# A nanobody against an M67 family metallopeptidase

The surface this nanobody covers combines the face of a helix, a neighbouring aromatic-rich loop and parts of nearby strands. It belongs to an M67 family metallopeptidase from a Chloroflexota bacterium. All structures and binding outcomes here are predictions, with no experimental measurements behind them.

Target sequence: MTLRVPAPVMDRMREHLEAGYPQEACGALIGSAEDAVYRVTDFRPMRNTITDRPRDRYALDPLEQLQVQKDAEARGLEIIGFAHSHPDHPPVPSRFDADHAWTFYSYVVAAVDKGRLREARAWRLNERQSFDEEPLVVLPPPPAGAGPGGD

Starting nanobody: QVQLQESGGGLVQPGGSLRLSCAASGRISRNYVLGWFRQAPGKGREFVASILWSSGSTDYTDSVKGRFTISRDNAKNTMYLQMNNLKPEDTATYYCARRPPFLPRNEPEFYYHWGQGTQVTVSS

Structure prediction before any mutation:
């Protein structure tokens, strides 16, 4: 399995995840899932609803998640994963993350050290309810150009 | 876009059986949950049963456990509800809908792509 993220989308993800420091920030990965490749088209920032341990946990509002899923489907896309930050901790999912994950989705965990994204890794929940790492491939931005078809 | 269509409703005596079908117009992704809901006159839609398309894992409301069985047929893109030992309180319009698995909630506001419904009437 491989997660492919365009550089401009990665930049928007980074900006949101850094802005949440020192709390965990989160959002949805919007795109398409074909065979072994998940192709991110967009990143949707979302509100972390955790109130008691926001430095090391996140939760998403269910109605916001539903609206994000519906918006993606109207574009011929879907939620294919989620991203969240670990302020001052490694980009490795916690037990809490594993207990609140689903097998279809890709999970990006980003280490945000002192407000700067240092490293992001992508993970998938296996049938034993633990995470396996998958390649996170950042695609170069499309060529700058005015021509039809994007050169 | 997947569209859902219910069928198989009808008039049946108490203790009788019916099998409802929910046919999908396209391939159902393995990451969706399909559910059955019912609505009696003057009431809201209530959860009856659900099935995770990938694993076949099921959930039921308490009042139908042991009497109703939800199932799926991947080849036909169809979900079923086998209803046995029907009671007058099972009288309702039955709907199917779907949700993503990341919303592990059975409230009707988390389901979408509602079918048009099929009437089940249980009376002597």
């Amino acid at each position: 399995m491989t997660l492919r993220v365009p550089a401009p989308v990665m930049d928007r993800m980074r900006e949101h995840l850094e802005a949440g420091y020192p709390q965990e920030a989160c959002g949805a990965l919007i795109g398409s899932a074909e065979d072994a490749v998940y192709r991110v088209t967009d990143f949707r920032p979302m509100r972390n609803t955790i109130t008691d341990r926001p430095r090391d946990r996140y939760a998403l509002d269910p109605l916001e998640q539903l609206q994000v899923q519906k918006d993606a489907e109207a574009r011929g896309l879907e939620i294919i994963g989620f991203a969240h930050s670990h302020p001052d901790h490694p980009p490795v999912p916690s037990r809490f993350d594993a207990d609140h994950a689903w097998t279809f989705y890709s999970y990006v965990v980003a280490a945000v050290d002192k407000g700067r994204l240092r490293e992001a890794r992508a993970w998938r929940l296996n049938e034993r309810q633990s995470f396996d790492e998958e390649p996170l491939v950042v695609l170069p931005p499309p060529p700058a150009g005015a021509g039809p078809g994007g050169d | 876009q997947v569209q859902l269509q219910e069928s198989g409703g009808g008039l049946v005596q108490p203790g009788g059986s019916l099998r409802l079908s929910c046919a999908a117009s396209g391939r159902i992704s393995r990451n969706y949950v399909l559910g059955w809901f019912r609505q009696a006159p003057g009431k809201g839609r209530e959860f009856v049963a659900s099935i995770l398309w990938s694993s076949g894992s099921t959930d039921y409301t308490d009042s139908v456990k042991g009497r109703f069985t939800i199932s799926r047929d991947n080849a036909k893109n169809t979900m079923y509800l086998q209803m046995n030992n029907l009671k007058p309180e099972d009288t309702a319009t039955y709907y199917c809908a779907r949700r993503p698995p990341f919303l592990p909630r059975n409230e009707p506001e988390f389901y979408y792509h509602w079918g048009q419904g099929t009437q089940v009437t249980v009376s002597s």

Residues are numbered sequentially along each chain, not by an antibody scheme. Each variant mutates the best design so far and is compared with it.

At the start, the binder's CDR3 lies along the target helix running from P62 to E73 and reaches target W102 and Y105 in the loop. CDR1 touches target F104, Q69 and E73.

## CDR3 along the helix

Our model suggests that P101W with L103Y greatly hinders recognition of the target. In the starting CDR3, P101 rests against target W102, and L103 against target P62 and L66. The variant has no reliable pose, so it is only an inference that two large rings overfill this space.

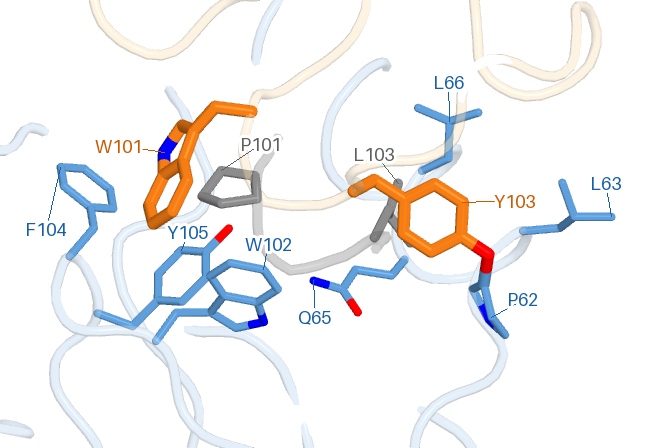
L103Y and P101W near target P62, L66 and W102, with old side chains gray, new ones orange and target residues blue. Only one of the repeated predictions is pictured each time, with dashes for its possible hydrogen bonds; the description keeps to bonds found in a majority of the models.

The variant F102V, L103V, Y112N gives a predicted loss of affinity. Binder F102 normally meets target Q65, I79, F82 and Y105, while binder Y112 lies on target L66 and K70 and hydrogen-bonds to E73. All three replacements are smaller and probably give up packing, though no dependable pose shows this.

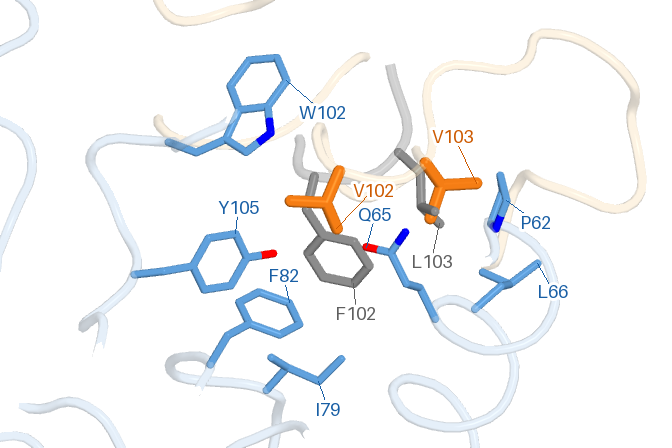
F102V and L103V near target P62, L66, I79, F82 and Y105.

## The helix's polar end and the CDR3 tip

The expected effect of Y32N with R98I on affinity is beneficial. In CDR1, Y32 hydrogen-bonds to target Q69 and E73, which N32 only grazes, and I98 in CDR3 loses the arginine's faint touch on E73. Elsewhere, binder S29 and N31 gain hydrogen bonds to target E78 and Y105 respectively, and binder P100 meets target L66. Removing the bulky tyrosine may let the loops resettle. Both mutations are kept.

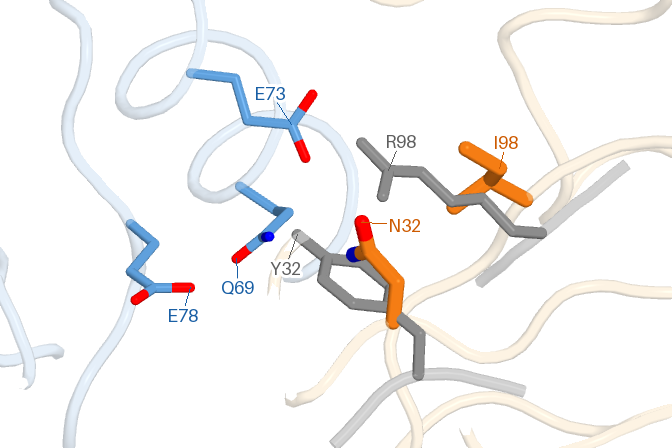
Y32N and R98I near target Q69, E73 and E78.

With N32D, F102L and P104L installed, the nanobody is predicted to be a far inferior binder. Of the original residues, only F102 makes substantial target contact, and the variant's pose is uncertain. Losing that ring or a loop-stiffening proline could each be responsible.

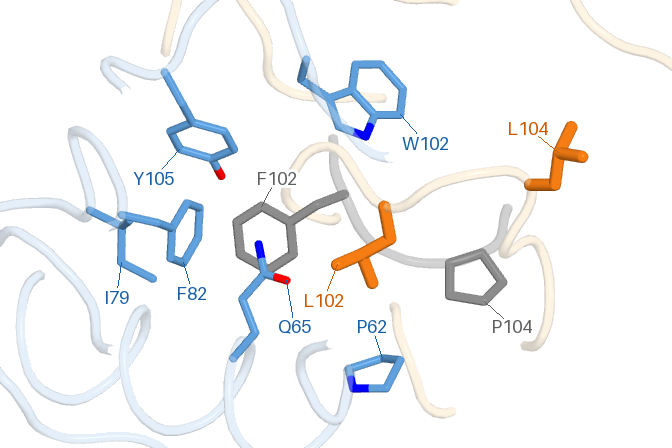
F102L and P104L near target P62, Q65, F82, W102 and Y105.

Our model suggests that I98R, E107I and F110L together enhance recognition. The restored R98 now forms a salt bridge with target E73, plausibly outweighing the hydrogen bond that binder H113 loses there. In CDR3, L110 keeps the phenylalanine's nonpolar contacts with target P62 and L63, while position 107 stays clear of the target. All three carry forward.

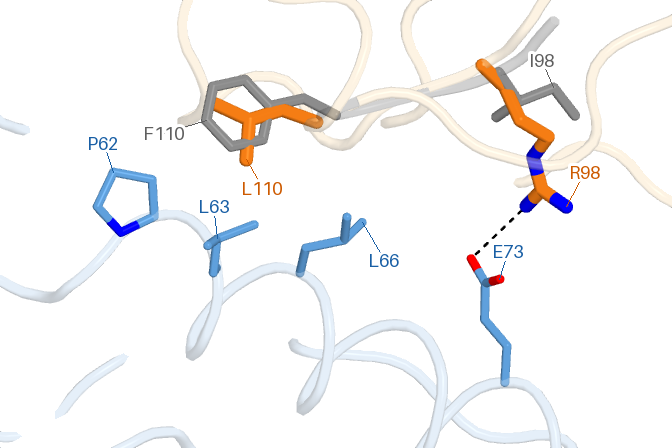
F110L and I98R near target P62, L63, L66 and E73.

## CDR1 and the target's aromatic loop

Combining N31E, F102P and E109D brings a predicted affinity loss. Binder E31 still touches target F104, but loses the asparagine's hydrogen bond to target Y105 and sits near target E78, where like charges probably repel. Binder P102 retains only target W102 from the phenylalanine's broad set of partners. Position 109 remains peripheral.

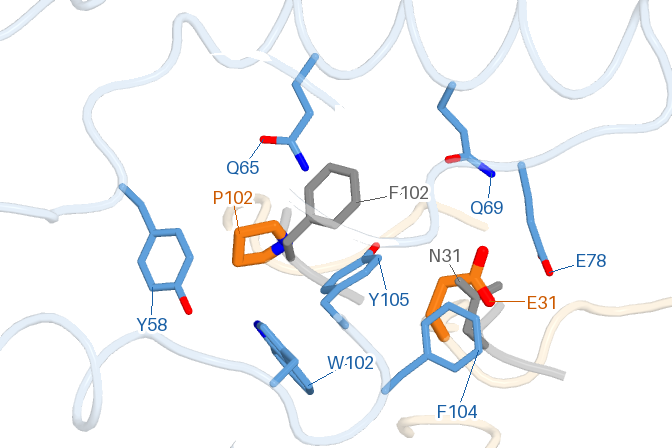
N31E and F102P near target Q65, E78, W102, F104 and Y105.

The computed effect of N32D, V33I and F102L on affinity is strongly detrimental. Binder D32 approaches the similarly charged target E73, and I33 newly touches target W102. Binder L102 abandons the target's aromatic residues for Q65 and L66, while its neighbour L103 loses both of those contacts, suggesting that CDR3 has slipped.

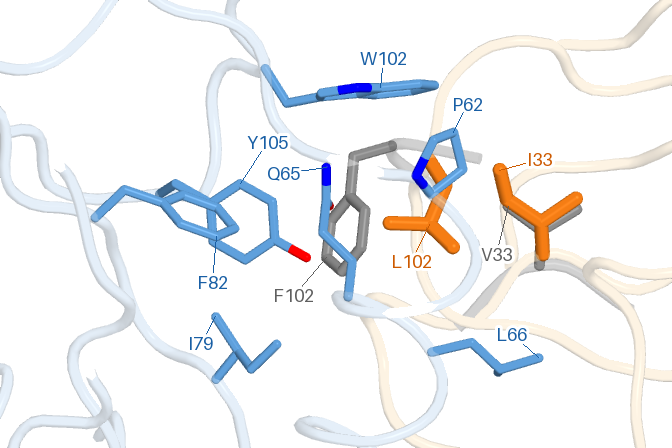
F102L and V33I near target Q65, L66, F82, W102 and Y105.

With N32D, V33I and N106D installed, the nanobody is expected to be a superior binder. None of these positions steadily touches the target before or after, and binder P100 loses target Q69, so contacts do not explain the gain. The previous variant shares the first two mutations, so the difference lies in keeping F102, adding D106 in CDR3, or both. All three are retained.

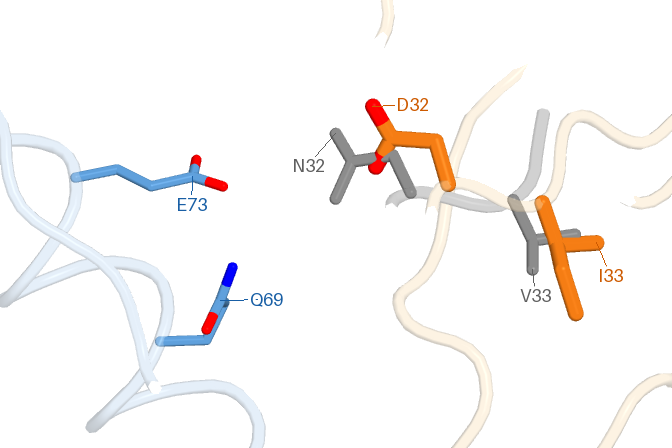
N32D and V33I near target Q69 and E73.

Our model suggests that N31Q, P100G and F102H severely hinder recognition. Binder Q31 hydrogen-bonds to target W102 instead of Y105, and G100 loses the proline's light contacts. Binder H102 bonds to the backbone of target W102 but leaves target I79, F82 and Y105. The new hydrogen bonds apparently cannot repay the lost nonpolar packing, and glycine may loosen CDR3.

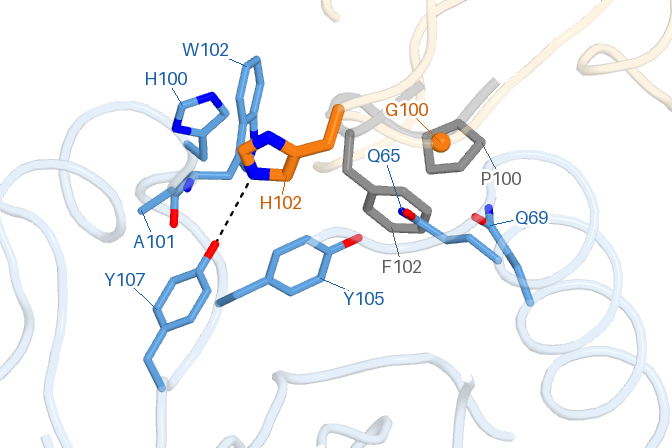
F102H and P100G near target Q69, A101, W102 and Y105.

For R30M with P101I, predicted affinity is about level. Binder M30 lets go of target F104, while I101 lies against target W102 and Y105 as the proline does. Another aliphatic residue seems tolerable here, but the best design so far stands.

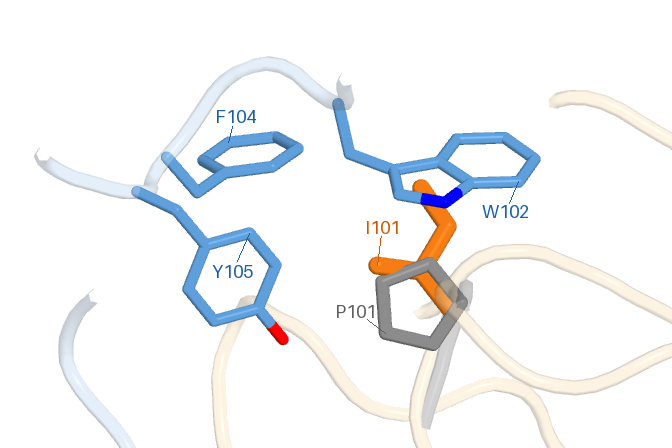
P101I near target W102, F104 and Y105.

## CDR2 and both sides of the patch

The modelled effect of R30Y, S54L and E109L on affinity is detrimental. Binder Y30 preserves the arginine's contact with target F104, and L109 now rests on target L63. In CDR2, however, L54 loses the serine's contact with F104, perhaps because this position has room only for a small residue.

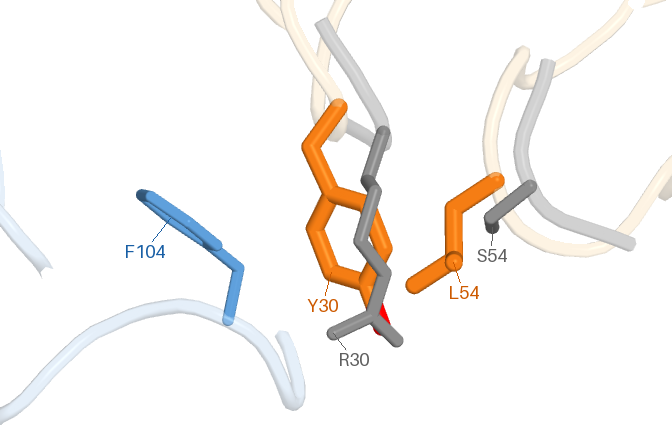
R30Y and S54L near target F104.

With S54F, R98V and L110N installed, the nanobody is predicted to bind far more weakly. No trustworthy pose emerges. Valine cannot make the salt bridge to target E73, asparagine is a polar partner for nonpolar target P62 and L63, and phenylalanine may crowd target F104. Their separate costs are unknown.

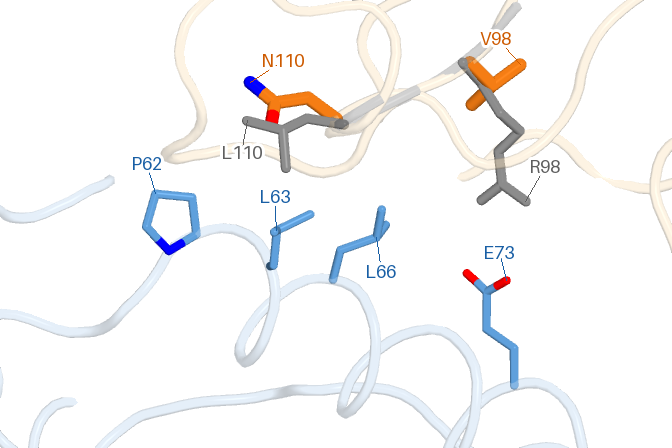
L110N and R98V, laid onto the earlier design's pose, near target P62, L63 and E73.

Our model suggests that L52S with F102L enhances recognition. In CDR2, S52 gives up the leucine's contact with target F104 and just brushes target W102. Binder L102 leaves target Q65, I79 and F82 to nestle among target H100, A101, W102 and Y105. Binder N31 moves its hydrogen bond to target W102, and binder P100 regains target L66 and Q69. F102L also appears in two much poorer variants, so its value seems to depend on context, perhaps on space freed at binder position 52. Both mutations are kept.

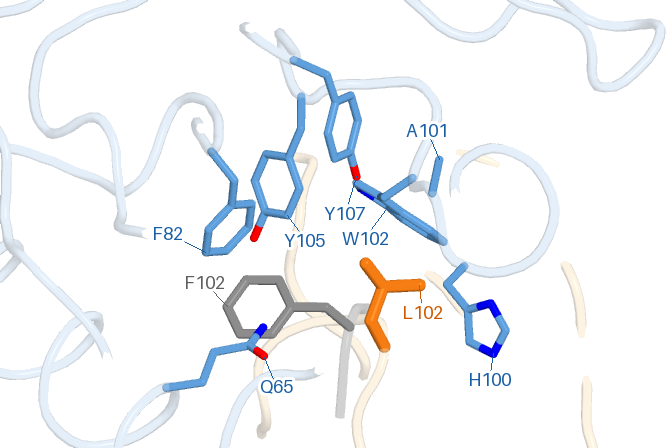
F102L near target F82, H100, A101, W102 and Y105.

The variant S29P, P104L, L110F shows a large predicted affinity loss. Binder S29 hydrogen-bonds to target E78, which proline's side chain cannot do, and binder P104 and L110 both cover target P62. The new pose is unreliable. Since earlier designs accommodate F110, the other two mutations are likelier causes.

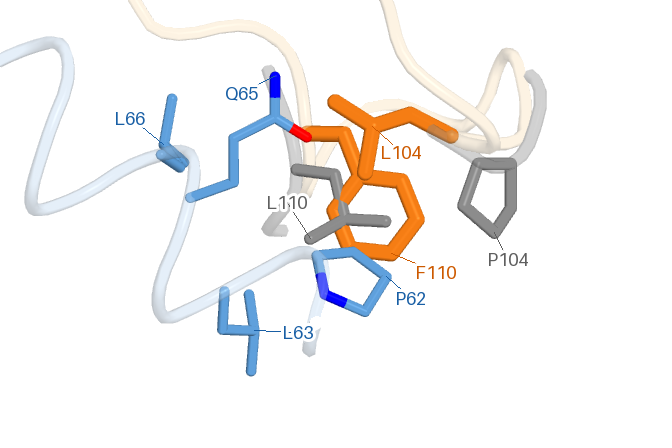
L110F and P104L near target P62, L63, Q65 and L66.

The expected effect of P101A, L103Y and L110M on affinity is strongly detrimental. Binder A101 still touches target W102, but its backbone hydrogen bond moves from target Q65 to Y105. Binder Y103 leaves target P62 for H100, and M110 leaves target P62 and L63 for L66. Uncovering this nonpolar end of the helix probably contributes.

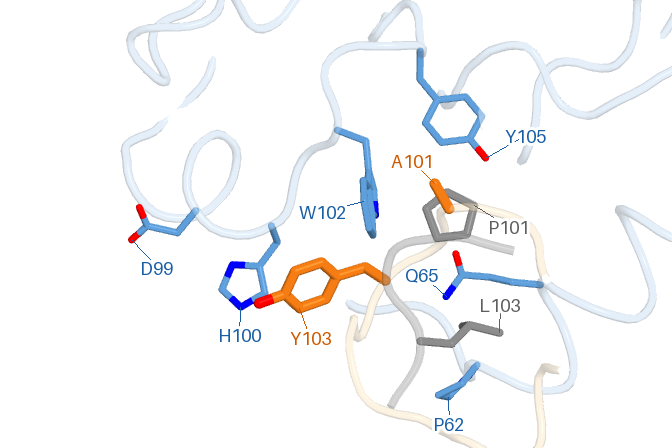
L103Y and P101A near target P62, Q65, H100, W102 and Y105.

## The whole interface

The best design overall is the one completed by L52S and F102L. It is predicted to bind far better than the start, with a confidently modelled interface, and carries Y32D, V33I, L52S, F102L, N106D, E107I and F110L.

Final nanobody: QVQLQESGGGLVQPGGSLRLSCAASGRISRNDILGWFRQAPGKGREFVASISWSSGSTDYTDSVKGRFTISRDNAKNTMYLQMNNLKPEDTATYYCARRPPLLPRDIPELYYHWGQGTQVTVSS

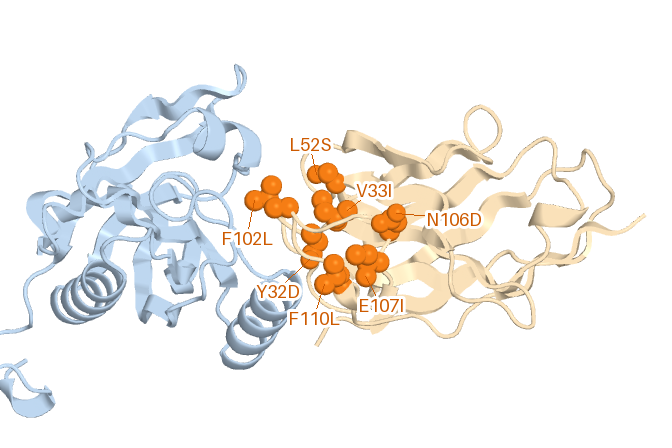
The final complex, with the target pale blue, the binder pale orange and side chains that differ from the start as orange spheres.

The predictions favor nonpolar cover for the target helix: binder L103, P104 and L110 around target P62, L63 and Q65, and binder P100 and Y112 on target L66. Target E73 suits the positive charge of binder R98 and the hydroxyl of Y112, while target E78 accepts a hydrogen bond from binder S29.

Against the target's aromatic loop, they favor proline or isoleucine at binder position 101, a neutral amide at 31 and a small residue at 54. Position 102 needs a hydrophobic side chain: phenylalanine, or leucine when accompanied by S52.

Because mutations arrive in groups, the cautions are tentative. The predictions discourage tyrosine at binder position 103, replacing the prolines at 100 and 104, a polar residue at 102 or 110, bulk at 54, and an acid at 31 beside target E78.